Side-chain replacements in a nanobody against a PIN domain protein

The target was a bacterial PIN domain-containing protein.

Target sequence: MKQKIYIETSVISYLVANTSKDLVIAAHQASTVDMWNQIDEFDVFISDMVIQESSRGDKKQSCDRLNKLKNIPALKIDDEAKKLAKALLDGKAIPEKCPEDALHISVAAINGIDVIITWNFKHINNPFTRKMIRTIIESKGIVCPEICSPEELIGENL

Starting nanobody, numbered sequentially along the chain: QVQLVESGGALVQPGGSLRLSCAASGFSLEFYNVRWYRQAPGKEREWVAAIIILIGYTTYEDSVKGRFTISRDDARNTVYLQMNSLKPEDTAVYYCAAKNIFGSRHGNPRNGYEHWGQGTQVTVSS

Predicted complex (target, then binder):
């Protein structure tokens, strides 16, 4: 049975972006390509939010992002997801200025996603934030997705 | 044409109430974070209250908590600021601003708002 993964927008951004001169970012870009080459091992999901975020900005890059997404099932932002996102903001797991990060997590959790894949270390994929997210989501009786980077998802194959 | 229009500013006595409106035309506020700001003469513009329309999440600056309430009317594509127990220090031009919640990642300025209203004057004095 394939694990269900949710691809957060930063992953698609790294996938299509020009190679960075920043060594750390370039390494993350490479890891993203490696994960993408193994994507068929998973049941892959995005959301309407990933589509909305991916459609903005530079026209060439937005076109490239949307091409990568066109055959991936998109999860809807329903009332349950909105309530959970509000709980993440109220509990201060996610900054109030970044409600889109709360919505990514809540949409994934409500839809039974096993792992959220993201490069957003600042607001999503860091130890303290993951602990707070889990505490809040599980207090609502919902199974909390794991949260990891593309590099972590493919493990020793790096 | 897309625009935000504030209305409802007036002269009121201390302790009075006033309701400001921020009406959007040419676009839906559904995917927007809408904020009220105010600016008194000679002062920096300051944030007052915000609502994330999609999820109904509201926040307030400490000095207005309990006195001001931000709300929405989705059918009228309008955000309101209900101001109660008004004080002379609430005297300012009030602005609404709207920022698409999905636009911050690619190409939009961080914390930049896409649309601003023209402002409405609120004066609290005897």
């Amino acid at each position: 049975m394939k694990q269900k993964i949710y691809i957060e927008t930063s992953v698609i951004s790294y996938l299509v972006a020009n190679t960075s001169k920043d060594l750390v970012i370039a390494a993350h870009q490479a890891s993203t390509v490696d994960m993408w080459n193994q994507i068929d091992e998973f049941d892959v999901f995005i959301s309407d939010m990933v589509i909305q975020e991916s459609s903005r900005g530079d026209k060439k890059q937005s076109c490239d992002r949307l091409n990568k997404l066109k055959n991936i099932p998109a999860l809807k932002i329903d009332d349950e997801a909105k309530k959970l996102a509000k709980a993440l903001l109220d509990g201060k797991a996610i900054p109030e200025k970044c409600p889109e990060d709360a919505l990514h997590i809540s949409v994934a959790a409500i839809n039974g996603i096993d792992v959220i894949i993201t490069w957003n270390f600042k607001h999503i994929n860091n130890p303290f934030t993951r602990k707070m997210i889990r505490t809040i989501i599980e207090s609502k009786g919902i199974v909390c997705p794991e949260i990891c980077s593309p590099e972590e998802l493919i493990g020793e194959n790096l | 044409q897309v625009q935000l229009v504030e209305s409802g500013g007036a002269l009121v006595q201390p302790g009075g109430s006033l309701r400001l409106s921020c009406a959007a035309s040419g676009f839906s506020l559904e995917f927007y974070n809408v904020r009220w700001y105010r600016q008194a003469p000679g002062k920096e513009r300051e944030w007052v209250a915000a609502i994330i329309i999609l999820i109904g999440y509201t926040t307030y600056e400490d000095s207005v908590k309990g006195r001001f309430t931000i709300s929405r009317d989705d059918a009228r594509n309008t955000v309101y600021l209900q101001m109660n127990s008004l004080k002379p220090e609430d005297t300012a031009v009030y602005y609404c601003a709207a920022k698409n919640i999905f636009g911050s990642r690619h190409g939009n300025p961080r914390n930049g708002y896409e649309h601003w209203g023209q402002g409405t004057q609120v004066t609290v004095s005897s």

The structures and binding effects described here may be plausible, but all were computed and none was measured.

The first mutant combined I52L in CDR2 with G107N in CDR3, and was predicted to be deleterious relative to the parent, meaning the best design so far. L52 lay against target P99, as isoleucine had, and position 107 had no stable contact in either form. Binder I55 gained target K86, while binder I101 lost its contact with P99. That loss may have mattered, but neither replacement could be singled out.

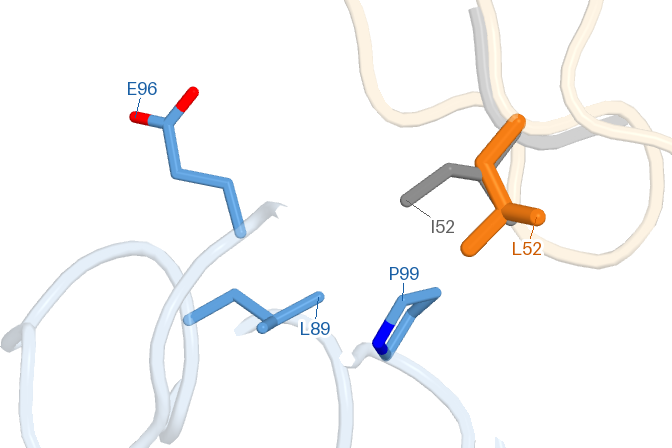
I52L beside target L89, E96 and P99, with the old side chain in gray, the new one in orange and target residues in blue. Here and below, any dashes link polar atoms that lie close in one sampled model; the description keeps to bonds found in a majority of the models.

With F102N and E114P, both in CDR3, the modelled interaction got weaker. The F102 ring had covered target M49, Q52 and E53, whereas the small, polar asparagine reached only E53. Proline removed the salt bridge from binder E114 to target R56. New backbone hydrogen bonds from CDR2 to target K82 and K86 apparently did not make up for these losses.

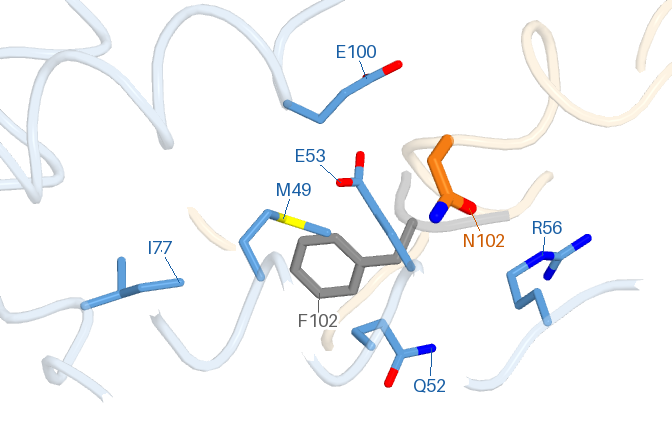
F102N with target M49, Q52, E53, R56, I77 and E100.

The CDR3 pair I101H and H106W was expected to hurt badly. In the parent, I101 touched target P99, while H106 hydrogen-bonded to target S13 and the E53 backbone and rested against R65. The mutant could not be placed reliably on the target, so its contacts were unknown. Added polarity at 101 and excess bulk at 106 were both possible causes.

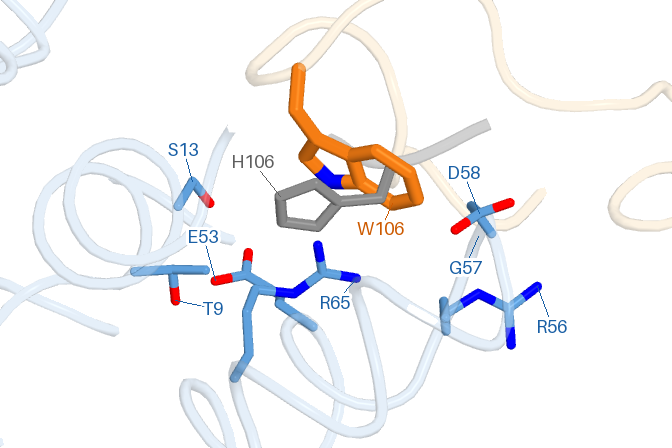
H106W laid onto the parent's pose, near target T9, S13, E53, R56, G57 and R65.

R110T, also in CDR3, was predicted to be neutral. Neither arginine nor threonine made a lasting contact with the target in this comparison, which probably explained why removing a long, charged side chain mattered so little. The starting design remained the parent.

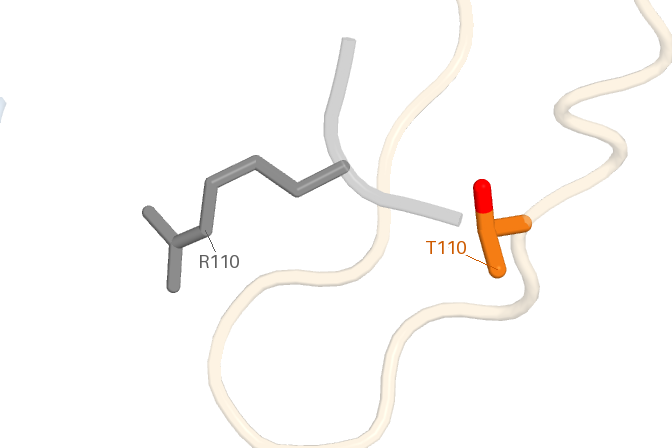
R110T, with the parent laid onto the mutant's pose and no target residue close enough to draw.

Y57G in CDR2 made the modelled interaction far weaker. The tyrosine had lain against target K86, L89, D90 and E96 and formed a hydrogen bond to E96. Tyrosine suits such a mixed surface, since its ring can cover nonpolar atoms while its hydroxyl meets a carboxylate. Glycine offers neither feature, and no dependable binding arrangement emerged.

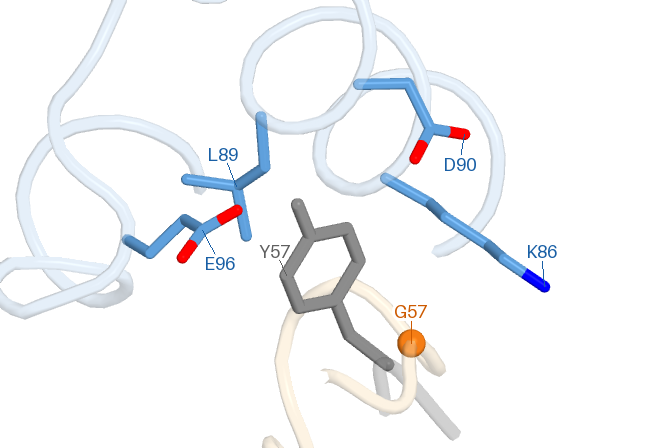
Y57G laid onto the parent's pose, with target K86, L89, D90 and E96.

The CDR3 replacement R105P left the modelled interaction about the same and was not kept. Arginine had formed salt bridges with target E8, E53 and D101 and touched T9. Proline instead met target R65, and binder L54 lost contact with target I77. The contacts did not explain so mild a result, although exposed salt bridges often contribute little because their charges must shed water to pair.

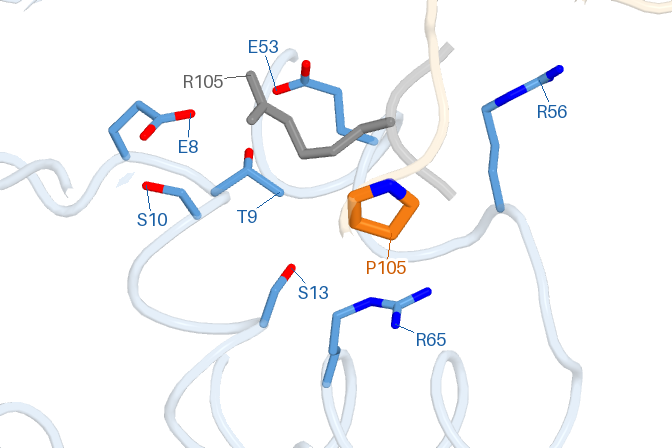
R105P among target E8, T9, S10, S13, E53, R56 and R65.

Y57N together with F102H was predicted to be strongly deleterious. The parent's rings had covered separate target patches, Y57 around L89 and E96, and F102 around M49 and Q52. The mutant had no trustworthy placement. Smaller, more polar side chains might have covered both patches poorly, but their separate effects were unresolved.

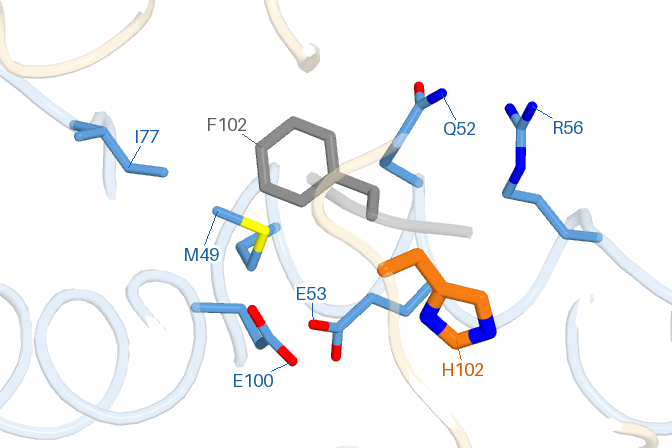
F102H with target M49, Q52, E53, R56, I77 and E100.

On its own, L54Q in CDR2 was expected to hurt severely. Leucine had nestled among target I77, K82 and L103, whereas the glutamine mutant could not be positioned with confidence. The two side chains are of broadly similar size, so the likely problem was a polar amide facing a largely hydrophobic patch.

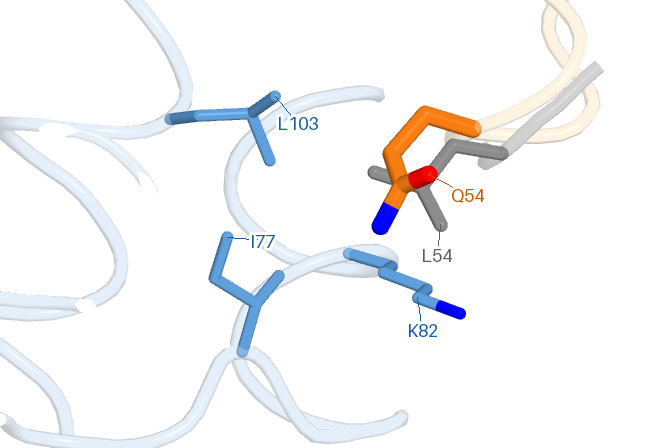
L54Q beside target I77, K82 and L103.

At the adjacent position, I55L was predicted to be beneficial. Isoleucine had touched only target K82, while leucine kept that contact and also reached A85 and L103. Moving the branch one carbon farther from the backbone seemed to fit this helical surface better without changing the chemistry. Binder H106 also gained packing against target S13. This mutant became the parent.

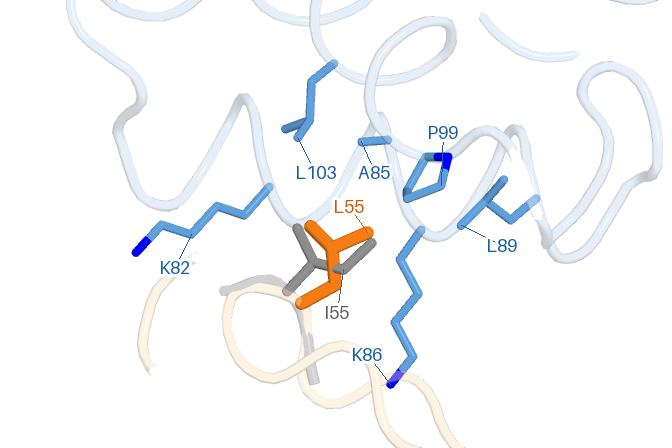
I55L with target K82, A85, K86, L89, P99 and L103.

On this new parent, G107F weakened the modelled interaction. Glycine had only grazed target G57, and phenylalanine found no consistent partner. The nanobody shifted, separating binder F31, F102 and R105 from target Q52, E100 and T9, respectively. The loop may have needed glycine's small size or flexibility, which would also fit the earlier mutant containing G107N.

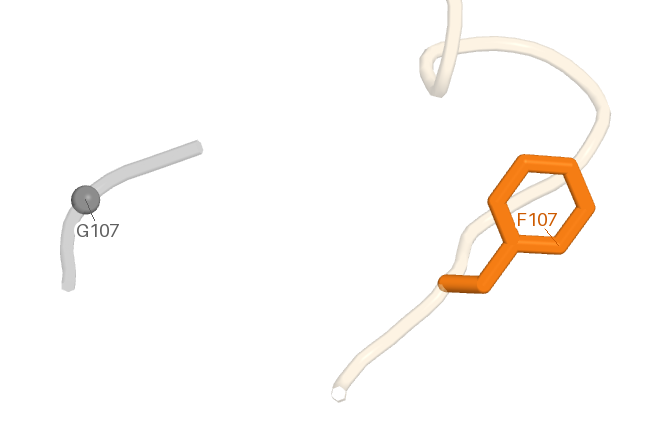
G107F, with the parent laid onto the mutant's pose and no target residue within drawing range.

Combining F102W with H106I was predicted to be highly deleterious. Tryptophan kept target Q52 and E53 and added R56, but lost M49, E100 and L103, so the larger ring gave up the hydrophobic partners. Isoleucine lay against target T9, E53 and R65, without the hydrogen bonds that H106 had made to S13 and, backbone to backbone, to G57. Either set of losses could have been responsible.

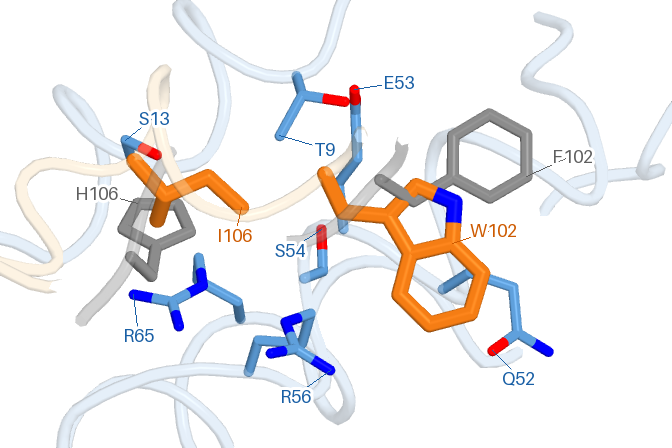
H106I and F102W with target T9, S13, Q52, E53, S54, R56 and R65.

Y57Q was expected to hurt greatly. Glutamine retained only target L89, giving up the tyrosine's packing against K86, D90 and E96 and its hydrogen bonds, in this parent, to D90 and E96. Binder L55 also lost target A85. Read alongside the glycine and asparagine mutants, this suggested that a polar group alone could not substitute for tyrosine's breadth and reach.

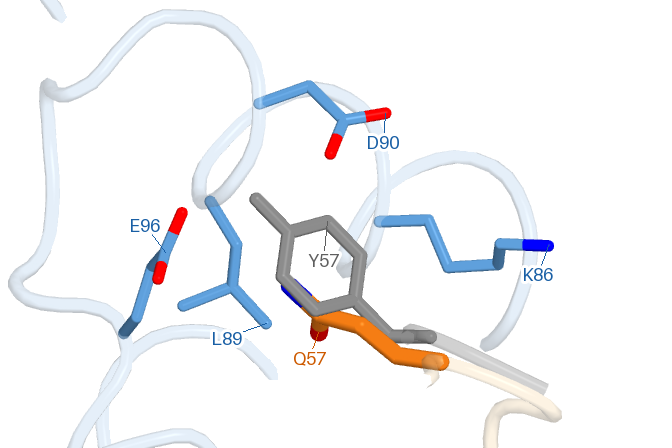
Y57Q facing target K86, L89, D90 and E96.

With V34T in CDR1 and G103D in CDR3, the modelled interaction became much weaker. V34 had made no regular target contact, and G103 had only brushed target R56. No reliable complex was obtained, and the parent's contacts did not account for so large an effect. A change in loop shape or internal packing was possible.

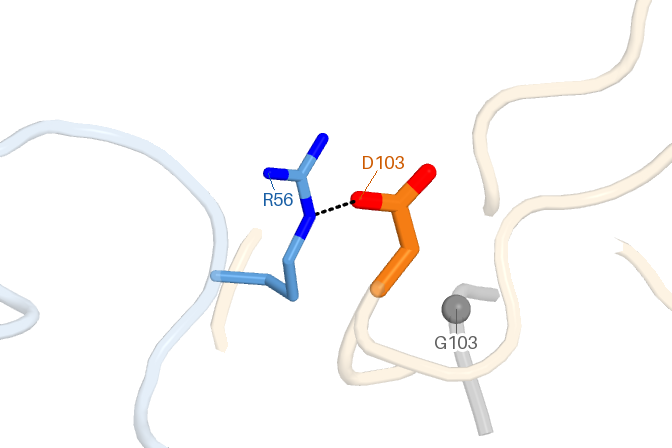
G103D next to target R56.

The charge reversal R105D was predicted to be deleterious. In this parent, arginine had a salt bridge to target E8 and touched T9, while aspartate held no persistent contact. Binder H106 also lost its hydrogen bond to target S13. Because proline had been tolerated at 105 in the starting design, repulsion from the acidic target surface was a likelier explanation than loss of arginine alone.

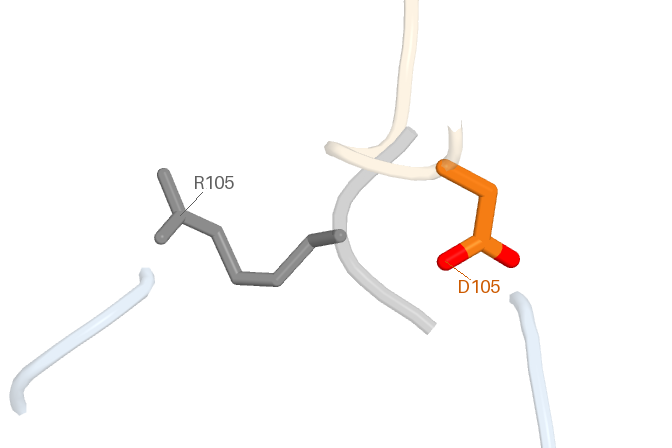
R105D, with the parent laid onto the mutant's pose and no target residue near enough to show.

N100W in CDR3 was expected to hurt. Both side chains leaned on target R56, so the added bulk found no new partner. Elsewhere, binder Y32 gained a hydrogen bond to R56, binder R105 traded target T9 for a salt bridge with target E100, and binder H106 lost packing against target S13. These mixed changes gave no clear explanation.

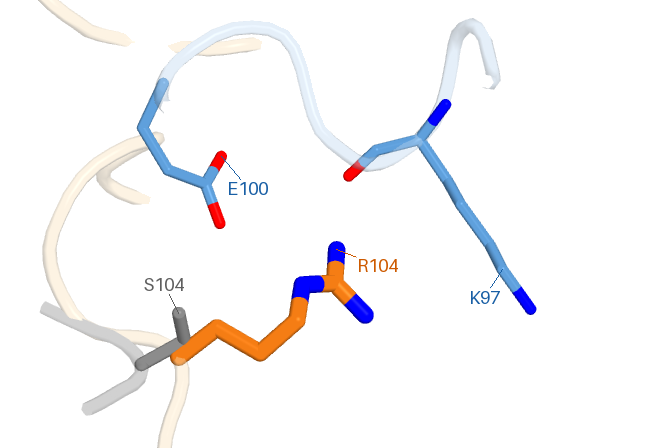
S104R, from the L54H and S104R mutant, laid onto the parent's pose with target K97 and E100.

That mutant, L54H with S104R, was made just before N100W on the same parent, and its modelled interaction was far weaker. L54 had sat against target I77, K82 and L103, and S104 had hydrogen-bonded to target E100. The mutant's position on the target was uncertain. Polarity at 54 was a plausible cause, given L54Q, but the long arginine at 104 could also have interfered.

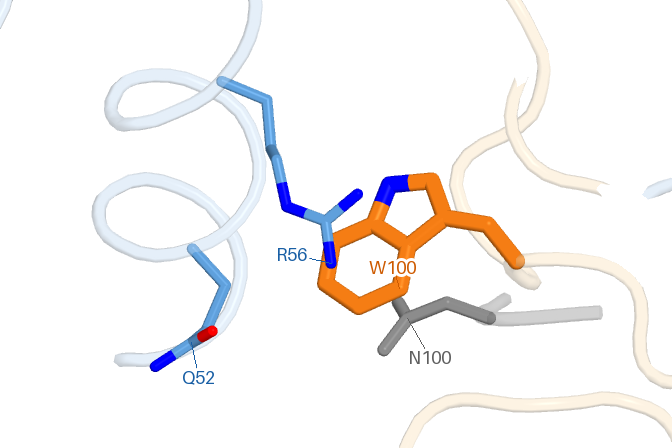
N100W with target Q52 and R56.

H106F combined with R110P made the modelled interaction stronger. Phenylalanine gave up histidine's hydrogen bonds to target S13 and G57, kept R65, and gained packing against E53 and R56, plus a backbone hydrogen bond to R56. Proline removed the salt bridge that R110 made to target E100 in this parent, and had no stable contact itself. The ring may have suited the carbon-rich stems of the charged target side chains, or proline may have steadied CDR3, but the effects were not separated. Both replacements were carried into the new parent.

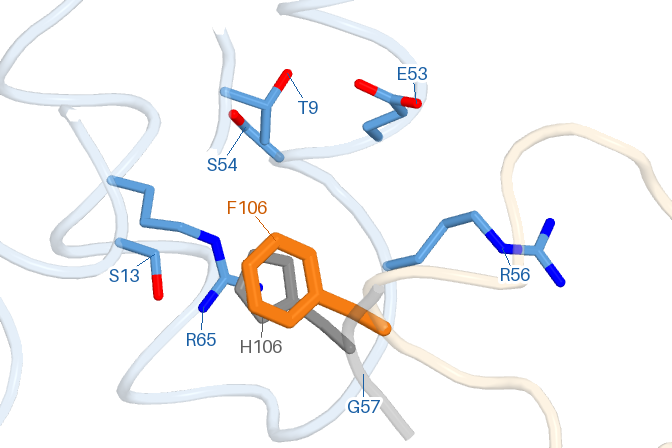
H106F among target T9, S13, E53, S54, R56, G57 and R65.

F106L was predicted to be strongly deleterious. Leucine merely skimmed target S13, losing the contacts with E53, R56 and R65 and the backbone hydrogen bond. Binder N100 also parted from target R56, and binder S104 lost its hydrogen bond to target E100. Hydrophobicity alone seemed insufficient at 106. A flat ring of moderate size fitted the pattern best, although the tryptophan and isoleucine mutants had each carried a second replacement.

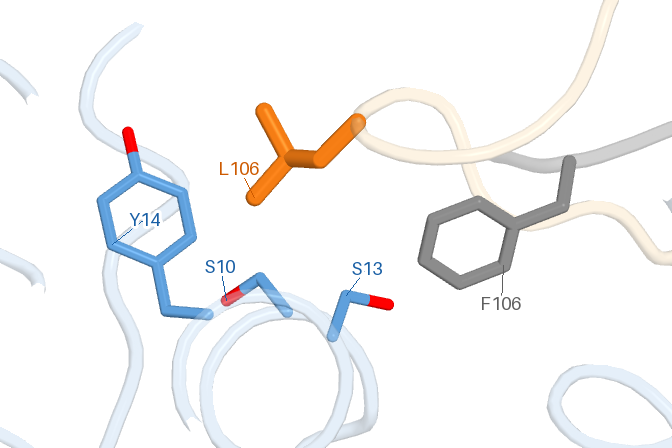
F106L, with the parent laid onto the mutant's pose, near target S10, S13 and Y14.

The best design overall carried I55L, H106F and R110P. It was predicted to bind better than the starting nanobody, with moderate confidence in the modelled interface.

Final sequence: QVQLVESGGALVQPGGSLRLSCAASGFSLEFYNVRWYRQAPGKEREWVAAIIILLGYTTYEDSVKGRFTISRDDARNTVYLQMNSLKPEDTAVYYCAAKNIFGSRFGNPPNGYEHWGQGTQVTVSS

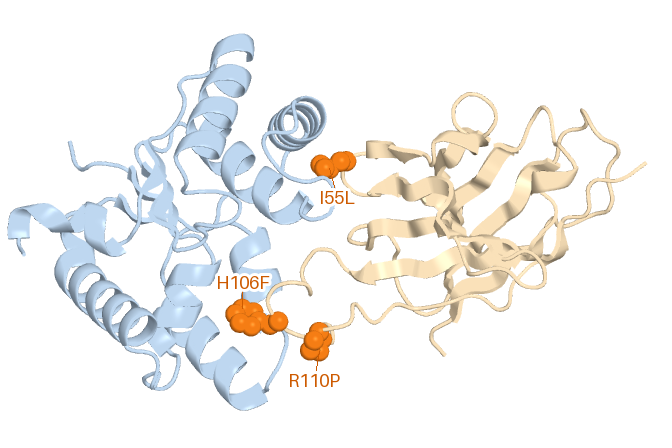
The whole final complex, with the target in pale blue, the binder in pale orange and the side chains that differ from the start as orange spheres.

For this target, the predictions favored an interface carried by CDR2 and CDR3. In CDR2, they favored leucines at 54 and 55 against the target patch of I77, K82, A85 and L103, and tyrosine at 57 across target K86, L89, D90 and E96. In CDR3, they favored phenylalanine at 106 against target E53, R56 and R65, in company with proline at 110. Phenylalanine at 102, over target M49, Q52 and E53, also appeared worth keeping, though it was changed only in double mutants.

The predictions argued against polar residues at 54, smaller ones at 57, leucine at 106, a negative charge at 105, and added bulk at 100 or at glycine 107. Well-fitted leucines and aromatic rings generally seemed to matter more than the salt bridges at 105 and 110, which could be lost without weakening the modelled interaction.